Student: The target is an NTF2-related export protein from Neoptera: MSFYQMMRTQIDTACTTAEAFTKLYYESVDKKRHQMARLYMDNGLLVWNGNGANGKDDIQKFFQELPRTEHTLTTLDAQPIVDDAVATQLTFLIQVSGTVRLSGAPMKPFQQTFMITAQGDKWKIVSDCFRLQDGLF

The starting nanobody, numbered sequentially, is: QVQLVESGGGLVQSGDSLRLSCTASGRLSDLYFVGWYRQAPGKRRELVADINYDGEAYYADSVKGRFTISRDNTKDTVYLQMNSLKPEDTAVYYCNALSLSLLEEYWGKGTQVTVSS

A model of the two together, with the target as the first chain:
């Protein structure tokens, strides 16, 4: 298999995986928050609108304290990441934009970036960065 | 499509134990989360416990320490061991599963658990 054919296969896999994973992610955070920590690596990192949580216990506590959310996705982009130091571990960068309504608040635009890594045929979050896009910053 | 079949419900007395089984028609390892919800008369359906493909379990506070969820991929079955049962555990218990590849949520038909004083 040529380098080009391998990269094209990984790009196709990244797109399909990102669609499935983000559906799981936003269903979980909106409706099944008890599942959230188990979507992350043991040492996973979450930065939510400037608020950091490192590791499953801190991440679960963060989501338990977060107001109820309703997310609507607008854009989804995905690409494979090739790291020479970890060449055997398939890793994807996923970028999402959309709107979110926190309980009792108006809808706000957001952007979110995931780095997810394969564990067999399943995926876990290595890093997760969420930002509300409130206009003027 | 995945079918979920519950078994093991019944009538027991307070303090008794009961084991529920949920067997999936497909491979259990293809399901991201599998677990149990319950609904008592006049109440909303509530989470009891679930377990992911990795074997990581979560328990509702009301059952923590009394119930244990486990999985057997060779039998495509998830078990809920319910110890020290109380009358407030009386409910219909539903198996629930989430498939990543289709992002489809599946429910069993439910099994009645009744705990008398």
């Amino acid at each position: 298999m040529s380098f080009y054919q391998m990269m094209r296969t990984q790009i196709d896999t990244a797109c399909t995986t990102a669609e499935a994973f983000t559906k799981l992610y936003y269903e979980s955070v909106d409706k099944k928050r008890h599942q959230m920590a188990r979507l992350y690596m043991d040492n996973g990192l979450l930065v939510w609108n400037g608020n950091g949580a490192n590791g499953k216990d801190d991440i679960q506590k963060f989501f338990q304290e977060l107001p109820r959310t309703e997310h609507t996705l607008t854009t989804l982009d995905a690409q494979p990441i090739v790291d020479d130091a970890v060449a055997t571990q398939l890793t994807f960068l996923i970028q999402v934009s959309g709107t979110v309504r926190l309980s009792g608040a108006p809808m706000k635009p957001f952007q979110q970036t995931f780095m997810i890594t394969a564990q067999g045929d399943k995926w876990k979050i290595v890093s997760d960065c969420f930002r509300l896009q409130d206009g003027l910053f | 499509q995945v079918q979920l079949v519950e078994s093991g419900g019944g009538l027991v007395q307070s303090g008794d134990s009961l084991r529920l089984s949920c067997t999936a028609s497909g491979r259990l390892s293809d399901l991201y989360f599998v677990g149990w919800y319950r609904q008592a008369p006049g109440k909303r359906r509530e989470l009891v416990a679930d377990i992911n493909y990795d074997g990581e379990a979560y328990y509702a506070d009301s059952v923590k320490g009394r119930f244990t969820i486990s999985r057997d991929n060779t039998k495509d079955t998830v078990y809920l061991q319910m110890n020290s049962l109380k009358p407030e555990d009386t409910a219909v218990y539903y198996c629930n599963a989430l498939s990543l590849s289709l992002l489809e949520e599946y429910w069993g038909k439910g099994t009645q658990v009744t705990v008398s004083s």

Tutor: All structures and effects on binding here come from computer prediction, not laboratory measurement.

Student: Does the nanobody bind more tightly with Ser29→Trp, Tyr32→Val, Tyr53→Gly and Tyr58→Asn?

Tutor: No, predicted binding is far weaker. In CDR1, Tyr32 lies against the target's Leu24, Leu39 and Lys122 and hydrogen-bonds to the backbone of its Trp123; valine keeps none of this. CDR2's Gly53 loses target Lys122, and Trp29 only grazes it, although Asn58 still meets target His34. The nanobody shifts, and its Asp50 loses a salt bridge to target Arg38. Removing aromatic rings probably contributes, but no single mutation is isolated.

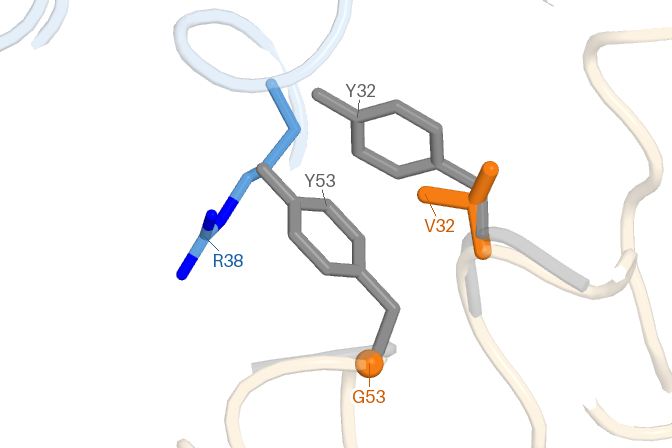
Tyr32→Val and Tyr53→Gly near target Arg38, with the old binder overlaid on the new pose, old side chains gray, new ones orange and target residues blue. Here and below, any dashes link polar atoms that lie close in one sampled model; some don't hold up in repeat predictions, and the text doesn't count them.

Student: Might Asp54→Glu with Leu103→Val be expected to bind more poorly?

Tutor: No, it should bind better, and it becomes the parent. Glu54 in CDR2 preserves the salt bridge to target Lys124. Val103 in CDR3 keeps leucine's contacts with target Lys23 and Leu24 and adds Glu27. The compact side chain may sit more comfortably against that helix, though either mutation could be responsible.

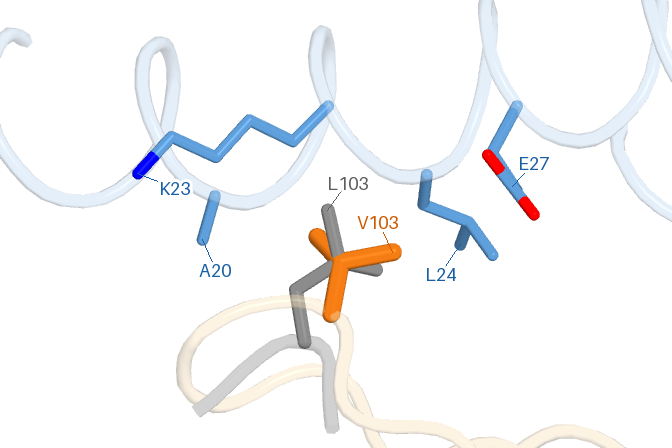
Leu103→Val beside target Ala20, Lys23, Leu24 and Glu27.

Student: Do Ser29→Tyr, Asp50→Lys, Leu100→Asp and Val103→Tyr improve complementarity?

Tutor: No, predicted binding worsens sharply, with no reliable placement from which to read new contacts. The parent's Asp50, in CDR2, hydrogen-bonds to target His34 and Gln35 and pairs with Arg38, which lysine would likely repel. Aspartate at CDR3 position 100 would bring charge to the target's nonpolar Ala20 and Leu24.

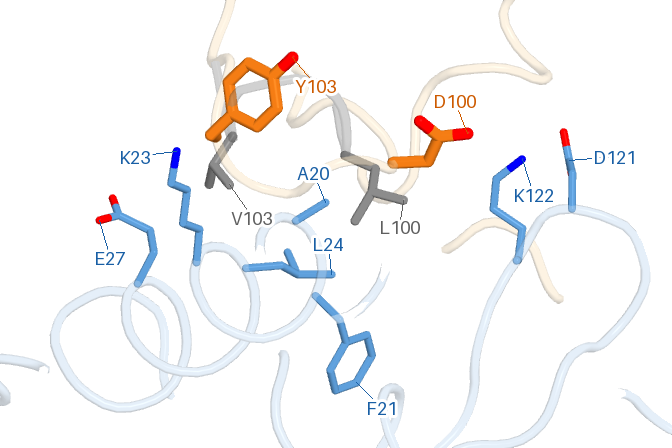
Val103→Tyr and Leu100→Asp, overlaid on the parent's pose near target Ala20, Leu24 and Glu27.

Student: Is binding tighter with Asp30→Trp and Val103→Glu?

Tutor: No, it is predicted to be much weaker, and the pose is uncertain. Replacing CDR1's Asp30 removes a negative charge near target Asp121, but Glu103 would introduce one where valine touches target Leu24 and Glu27. That repulsion, or tryptophan's bulk, may be the problem.

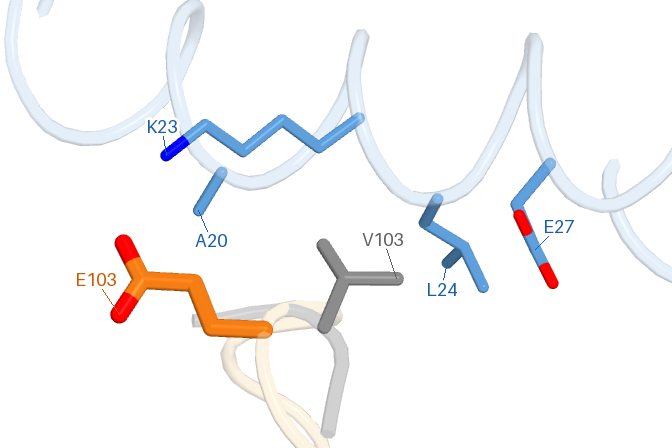
Val103→Glu, overlaid on the parent's pose beside target Lys23, Leu24 and Glu27.

Student: Should we expect poorer binding from Asp30→Leu, Phe33→His, Ile51→Tyr and Glu54→Gln?

Tutor: Yes, far poorer binding is expected, with no dependable pose. Phe33 in CDR1 rests against target Gln35, Arg38 and Leu39, and histidine offers a smaller, more polar ring. Gln54 also gives up the charge that pairs with target Lys124. Ile51 has little target contact to lose.

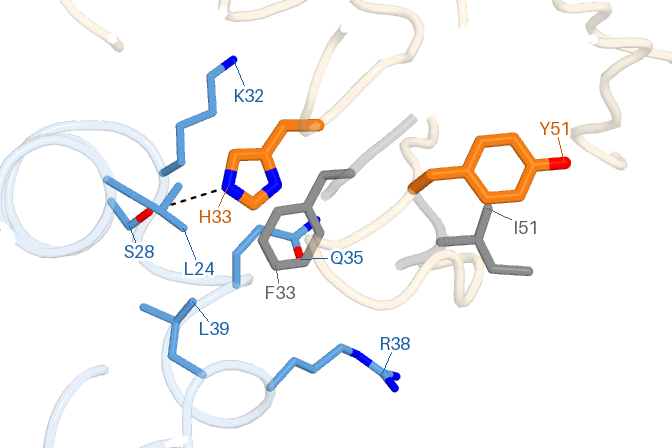
Phe33→His and Ile51→Tyr near target Gln35, Arg38 and Leu39.

Student: Do Phe33→Lys and Tyr58→Leu make a better fit?

Tutor: No, modelled binding deteriorates greatly, and the placement is unclear. Lysine would put a positive charge beside target Arg38, while leucine removes the CDR2 ring lying against target His34. Both are plausible costs.

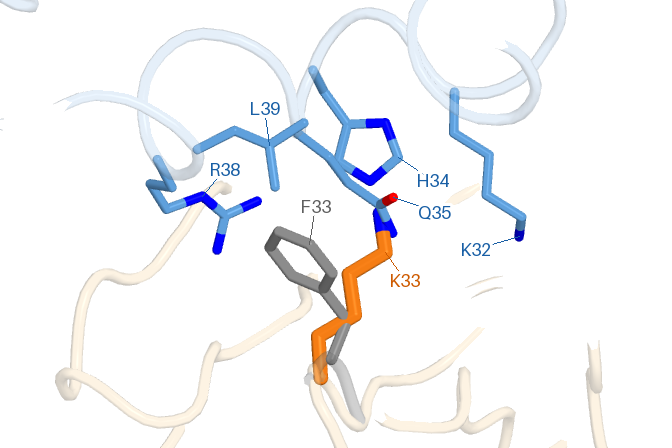
Phe33→Lys, overlaid on the parent's pose near target Gln35, Arg38 and Leu39.

Student: Does Asp50→Asn with Glu54→Asp bind more tightly than the parent?

Tutor: No, computed binding is far weaker, without a trustworthy pose. Aspartate at 54 already pairs with target Lys124 in the starting design, so suspicion falls on Asn50. It has aspartate's size and can hydrogen-bond, but cannot form the salt bridge to target Arg38.

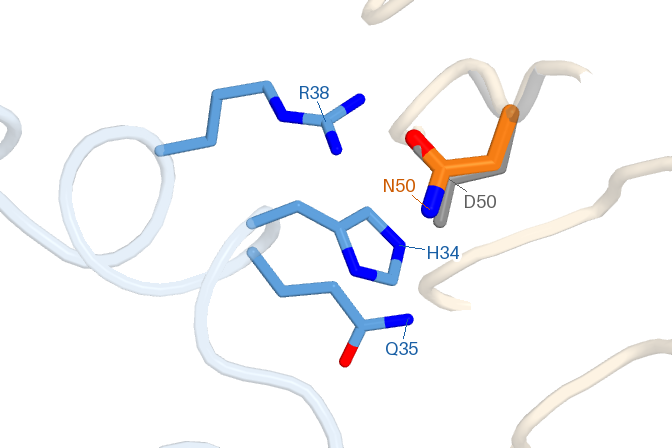
Asp50→Asn, overlaid on the parent's pose beside target His34, Gln35 and Arg38.

Student: Might Tyr53→Lys and Tyr58→Val weaken binding?

Tutor: Yes, it should be much weaker, and no clear pose emerges. Tyr53 lies along target Lys122, where another lysine could be repelled. Valine probably covers target His34 less well than the ring of Tyr58.

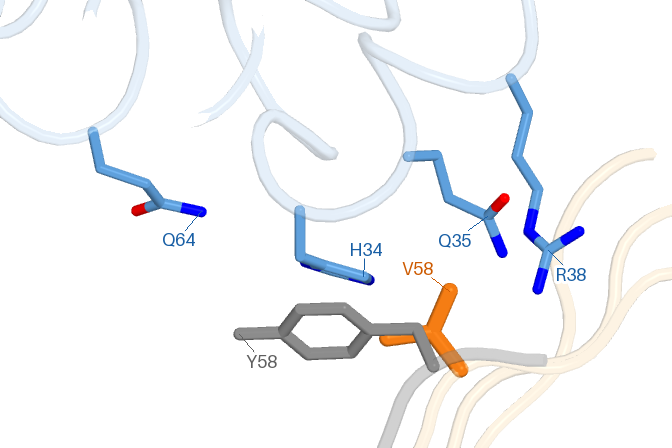
Tyr58→Val near target His34, Gln35 and Arg38.

Student: Does complementarity improve with Asp50→His and Leu100→Val?

Tutor: No, the predicted fit is far worse and the pose unresolved. Histidine again removes the negative partner of target Arg38, and valine may be too short to reach target Ala20 and Leu24 as leucine does.

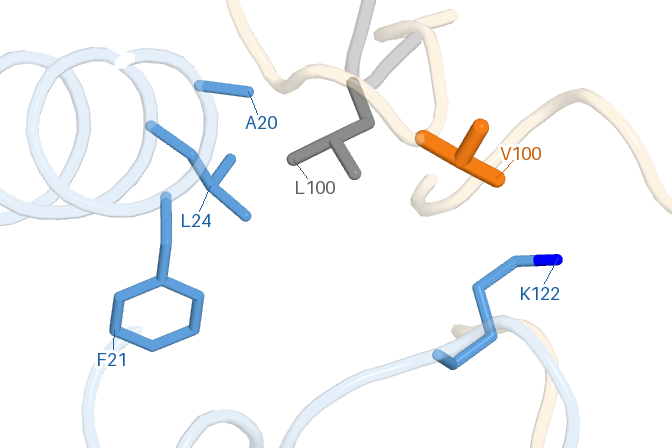
Leu100→Val, overlaid on the parent's pose near target Ala20, Phe21 and Leu24.

Student: Do Leu31→Gln and Phe33→Asp tighten binding?

Tutor: No, predicted binding falls steeply, with no convincing placement. Leu31 only brushes target Lys122, so position 33 is the likelier cause. Although aspartate might attract target Arg38, it cannot replace a hydrophobic ring against Leu39.

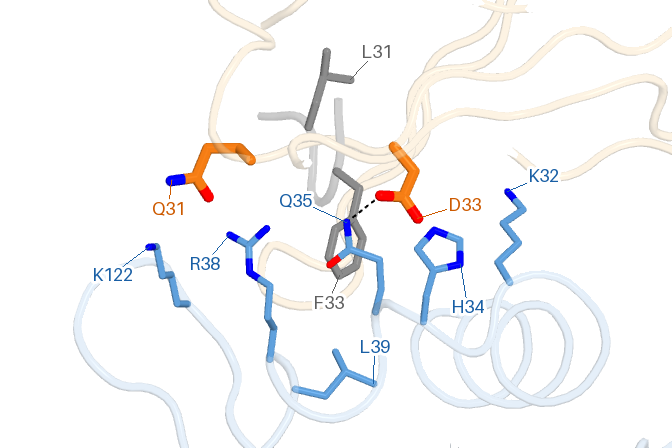
Phe33→Asp and Leu31→Gln near target Arg38, Leu39 and Lys122.

Student: Would Ser29→Gly, Tyr32→Arg, Leu100→His and Val103→Ile be expected to bind more poorly?

Tutor: Yes, far more poorly, and the model cannot place the nanobody reliably. Arginine would bring positive charge to Tyr32's site between the target's leucines and Lys122. Histidine adds polarity by target Ala20 and Leu24. The conservative Ile103 cannot be judged in this company.

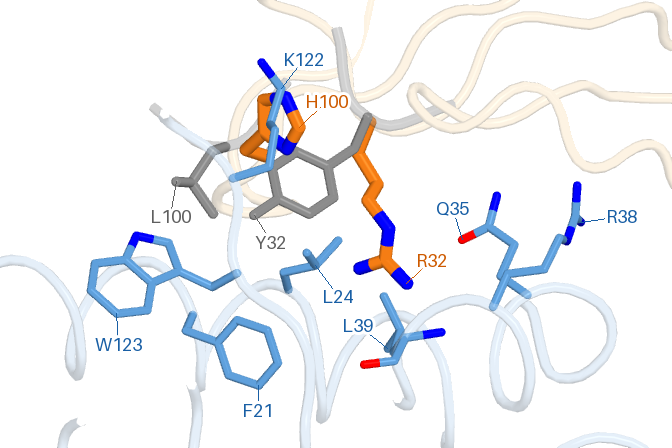
Tyr32→Arg and Leu100→His, overlaid on the parent's pose near target Leu24, Leu39 and Lys122.

Student: Do Glu56→Gln and Leu100→Phe improve the interface?

Tutor: No, predicted binding is about the same, so the parent stays. Phe100 keeps target Ala20 and Leu24 and also reaches Phe21 and Trp123. The nanobody's Gln56, in CDR2, retains its contacts with target Arg38 and avoids like-charge proximity to Asp42, but trades salt bridges to target Lys56 and Lys124 for a hydrogen bond to Lys56. Gains and losses may cancel.

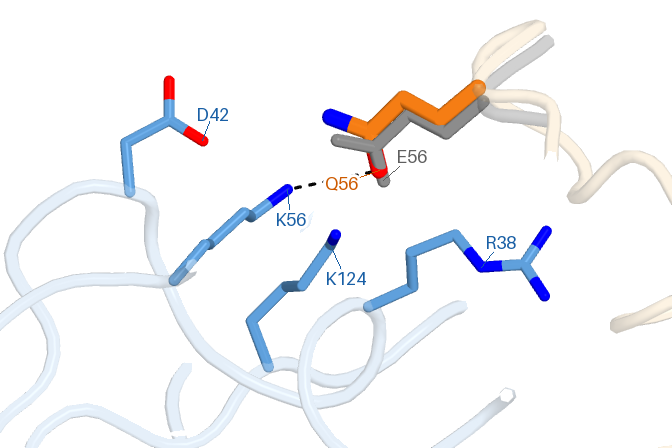
Glu56→Gln among target Arg38, Asp42, Lys56 and Lys124.

Student: Is binding stronger with Asp50→Glu, Ile51→Trp, Tyr53→Phe and Ala57→Val?

Tutor: No, it is computed to be far weaker, with the pose in doubt. Glutamate keeps the charge at 50, but its length could disturb the bonds to target His34, Gln35 and Arg38. Ile51 and Ala57 scarcely meet the target, so their bulkier replacements might instead distort CDR2.

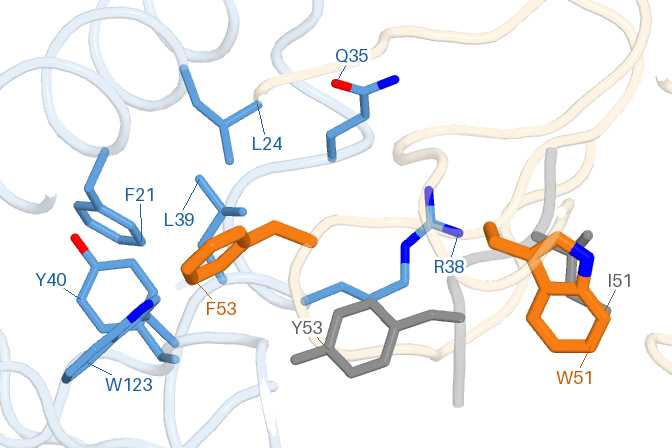
Tyr53→Phe and Ile51→Trp, overlaid on the parent's pose near target Arg38, Leu39 and Trp123.

Student: Might Tyr53→Trp with Leu98→Phe bind more poorly?

Tutor: No, it should bind better, and both mutations pass into the new parent. Trp53 spans target Lys122 and Lys124, where tyrosine meets only Lys122; a broad ring suits the long carbon chains of lysines. Phe98 in CDR3 keeps leucine's contact with target Leu24. Meanwhile Val103 leaves Leu24 and gains a backbone hydrogen bond with target Lys23. Credit belongs to the pair.

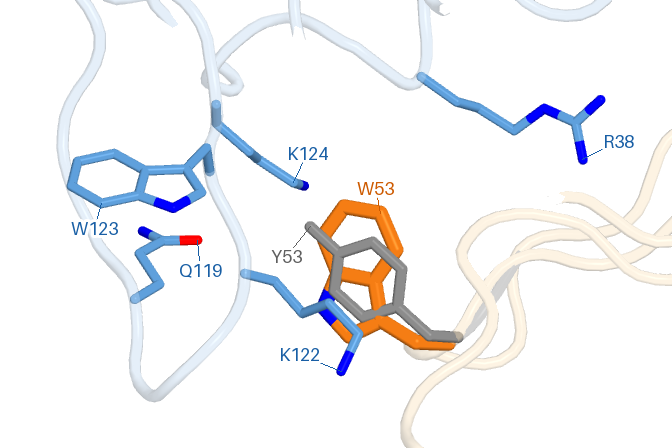
Tyr53→Trp beside target Lys122, Trp123 and Lys124.

Student: Do Asn52→Asp, Glu56→Asp, Leu100→Phe and Glu105→Ser improve complementarity?

Tutor: Yes, predicted binding improves, making this the parent. Asp52 now rests against target Arg38, which asparagine hardly reaches. Asp56 still holds Arg38, losing the salt bridge to target Lys56 but also the unfavorable proximity to Asp42. Phe100 gives up target Leu24, keeps Ala20 and adds Thr17, Phe21 and Trp123. Ser105 in CDR3 exchanges a salt bridge to target Lys32 for a hydrogen bond to Glu27. Since Phe100 brings no net gain alongside Gln56, we cannot credit it alone.

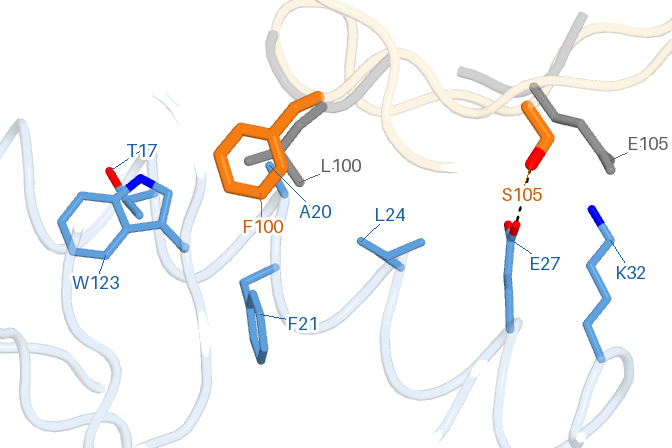
Leu100→Phe and Glu105→Ser near target Thr17, Phe21, Glu27 and Trp123.

Student: Does binding tighten with Tyr32→Arg and Phe33→Tyr?

Tutor: No, predicted binding is far weaker, and no reliable pose remains. Arginine again replaces the tyrosine that contacts target Leu24 and Lys122 and bonds to the Trp123 backbone. Tyr33 adds only a hydroxyl, though that may fit poorly near target Leu24 and Leu39.

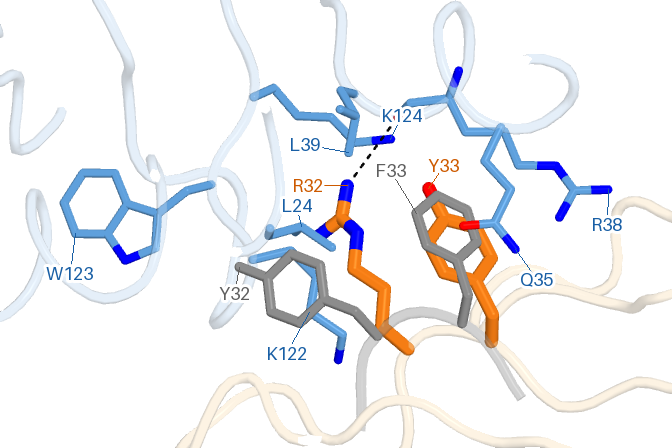
Tyr32→Arg and Phe33→Tyr near target Leu24, Leu39, Lys122 and Trp123.

Student: Which design is best overall?

Tutor: The one carrying Asn52→Asp, Tyr53→Trp, Asp54→Glu, Glu56→Asp, Leu98→Phe, Leu100→Phe, Leu103→Val and Glu105→Ser. It has a confidently modelled interface and is predicted to bind far better than the start.

Its sequence is: QVQLVESGGGLVQSGDSLRLSCTASGRLSDLYFVGWYRQAPGKRRELVADIDWEGDAYYADSVKGRFTISRDNTKDTVYLQMNSLKPEDTAVYYCNAFSFSLVESYWGKGTQVTVSS

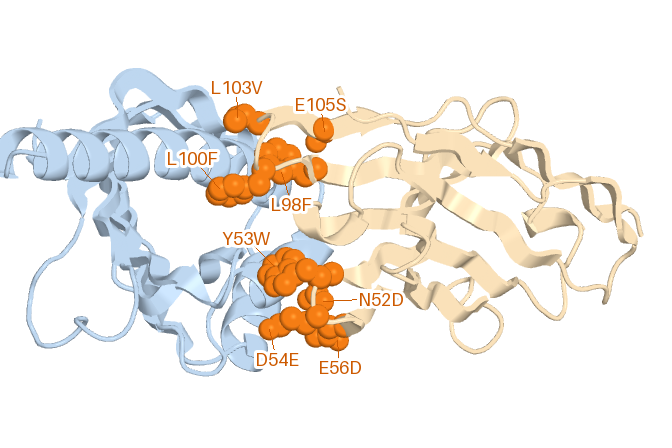
The final complex, with the target pale blue, the nanobody pale orange and mutated side chains as orange spheres.

Student: What does this target want from a binder?

Tutor: The predictions favor aromatic rings on its nonpolar surfaces: the nanobody's Tyr32 and Phe33 around target Leu24 and Leu39, Phe98 on Leu24, Phe100 by Phe21 and Trp123, and Tyr58 on His34. They also favor Trp53 across target Lys122 and Lys124, and a compact hydrophobic residue at 103.

Acidic side chains suit the target's basic ones, especially Asp50 facing Arg38, with Asp52 and Asp56 nearby and Glu54 paired with Lys124. Every variant replacing Tyr32, Phe33, Asp50 or Tyr58 fares far worse, although always with other mutations present. The predictions argue for keeping those residues and avoiding charge on the nonpolar patch, positive groups facing target Arg38 or Lys122, and negative ones beside its Glu27.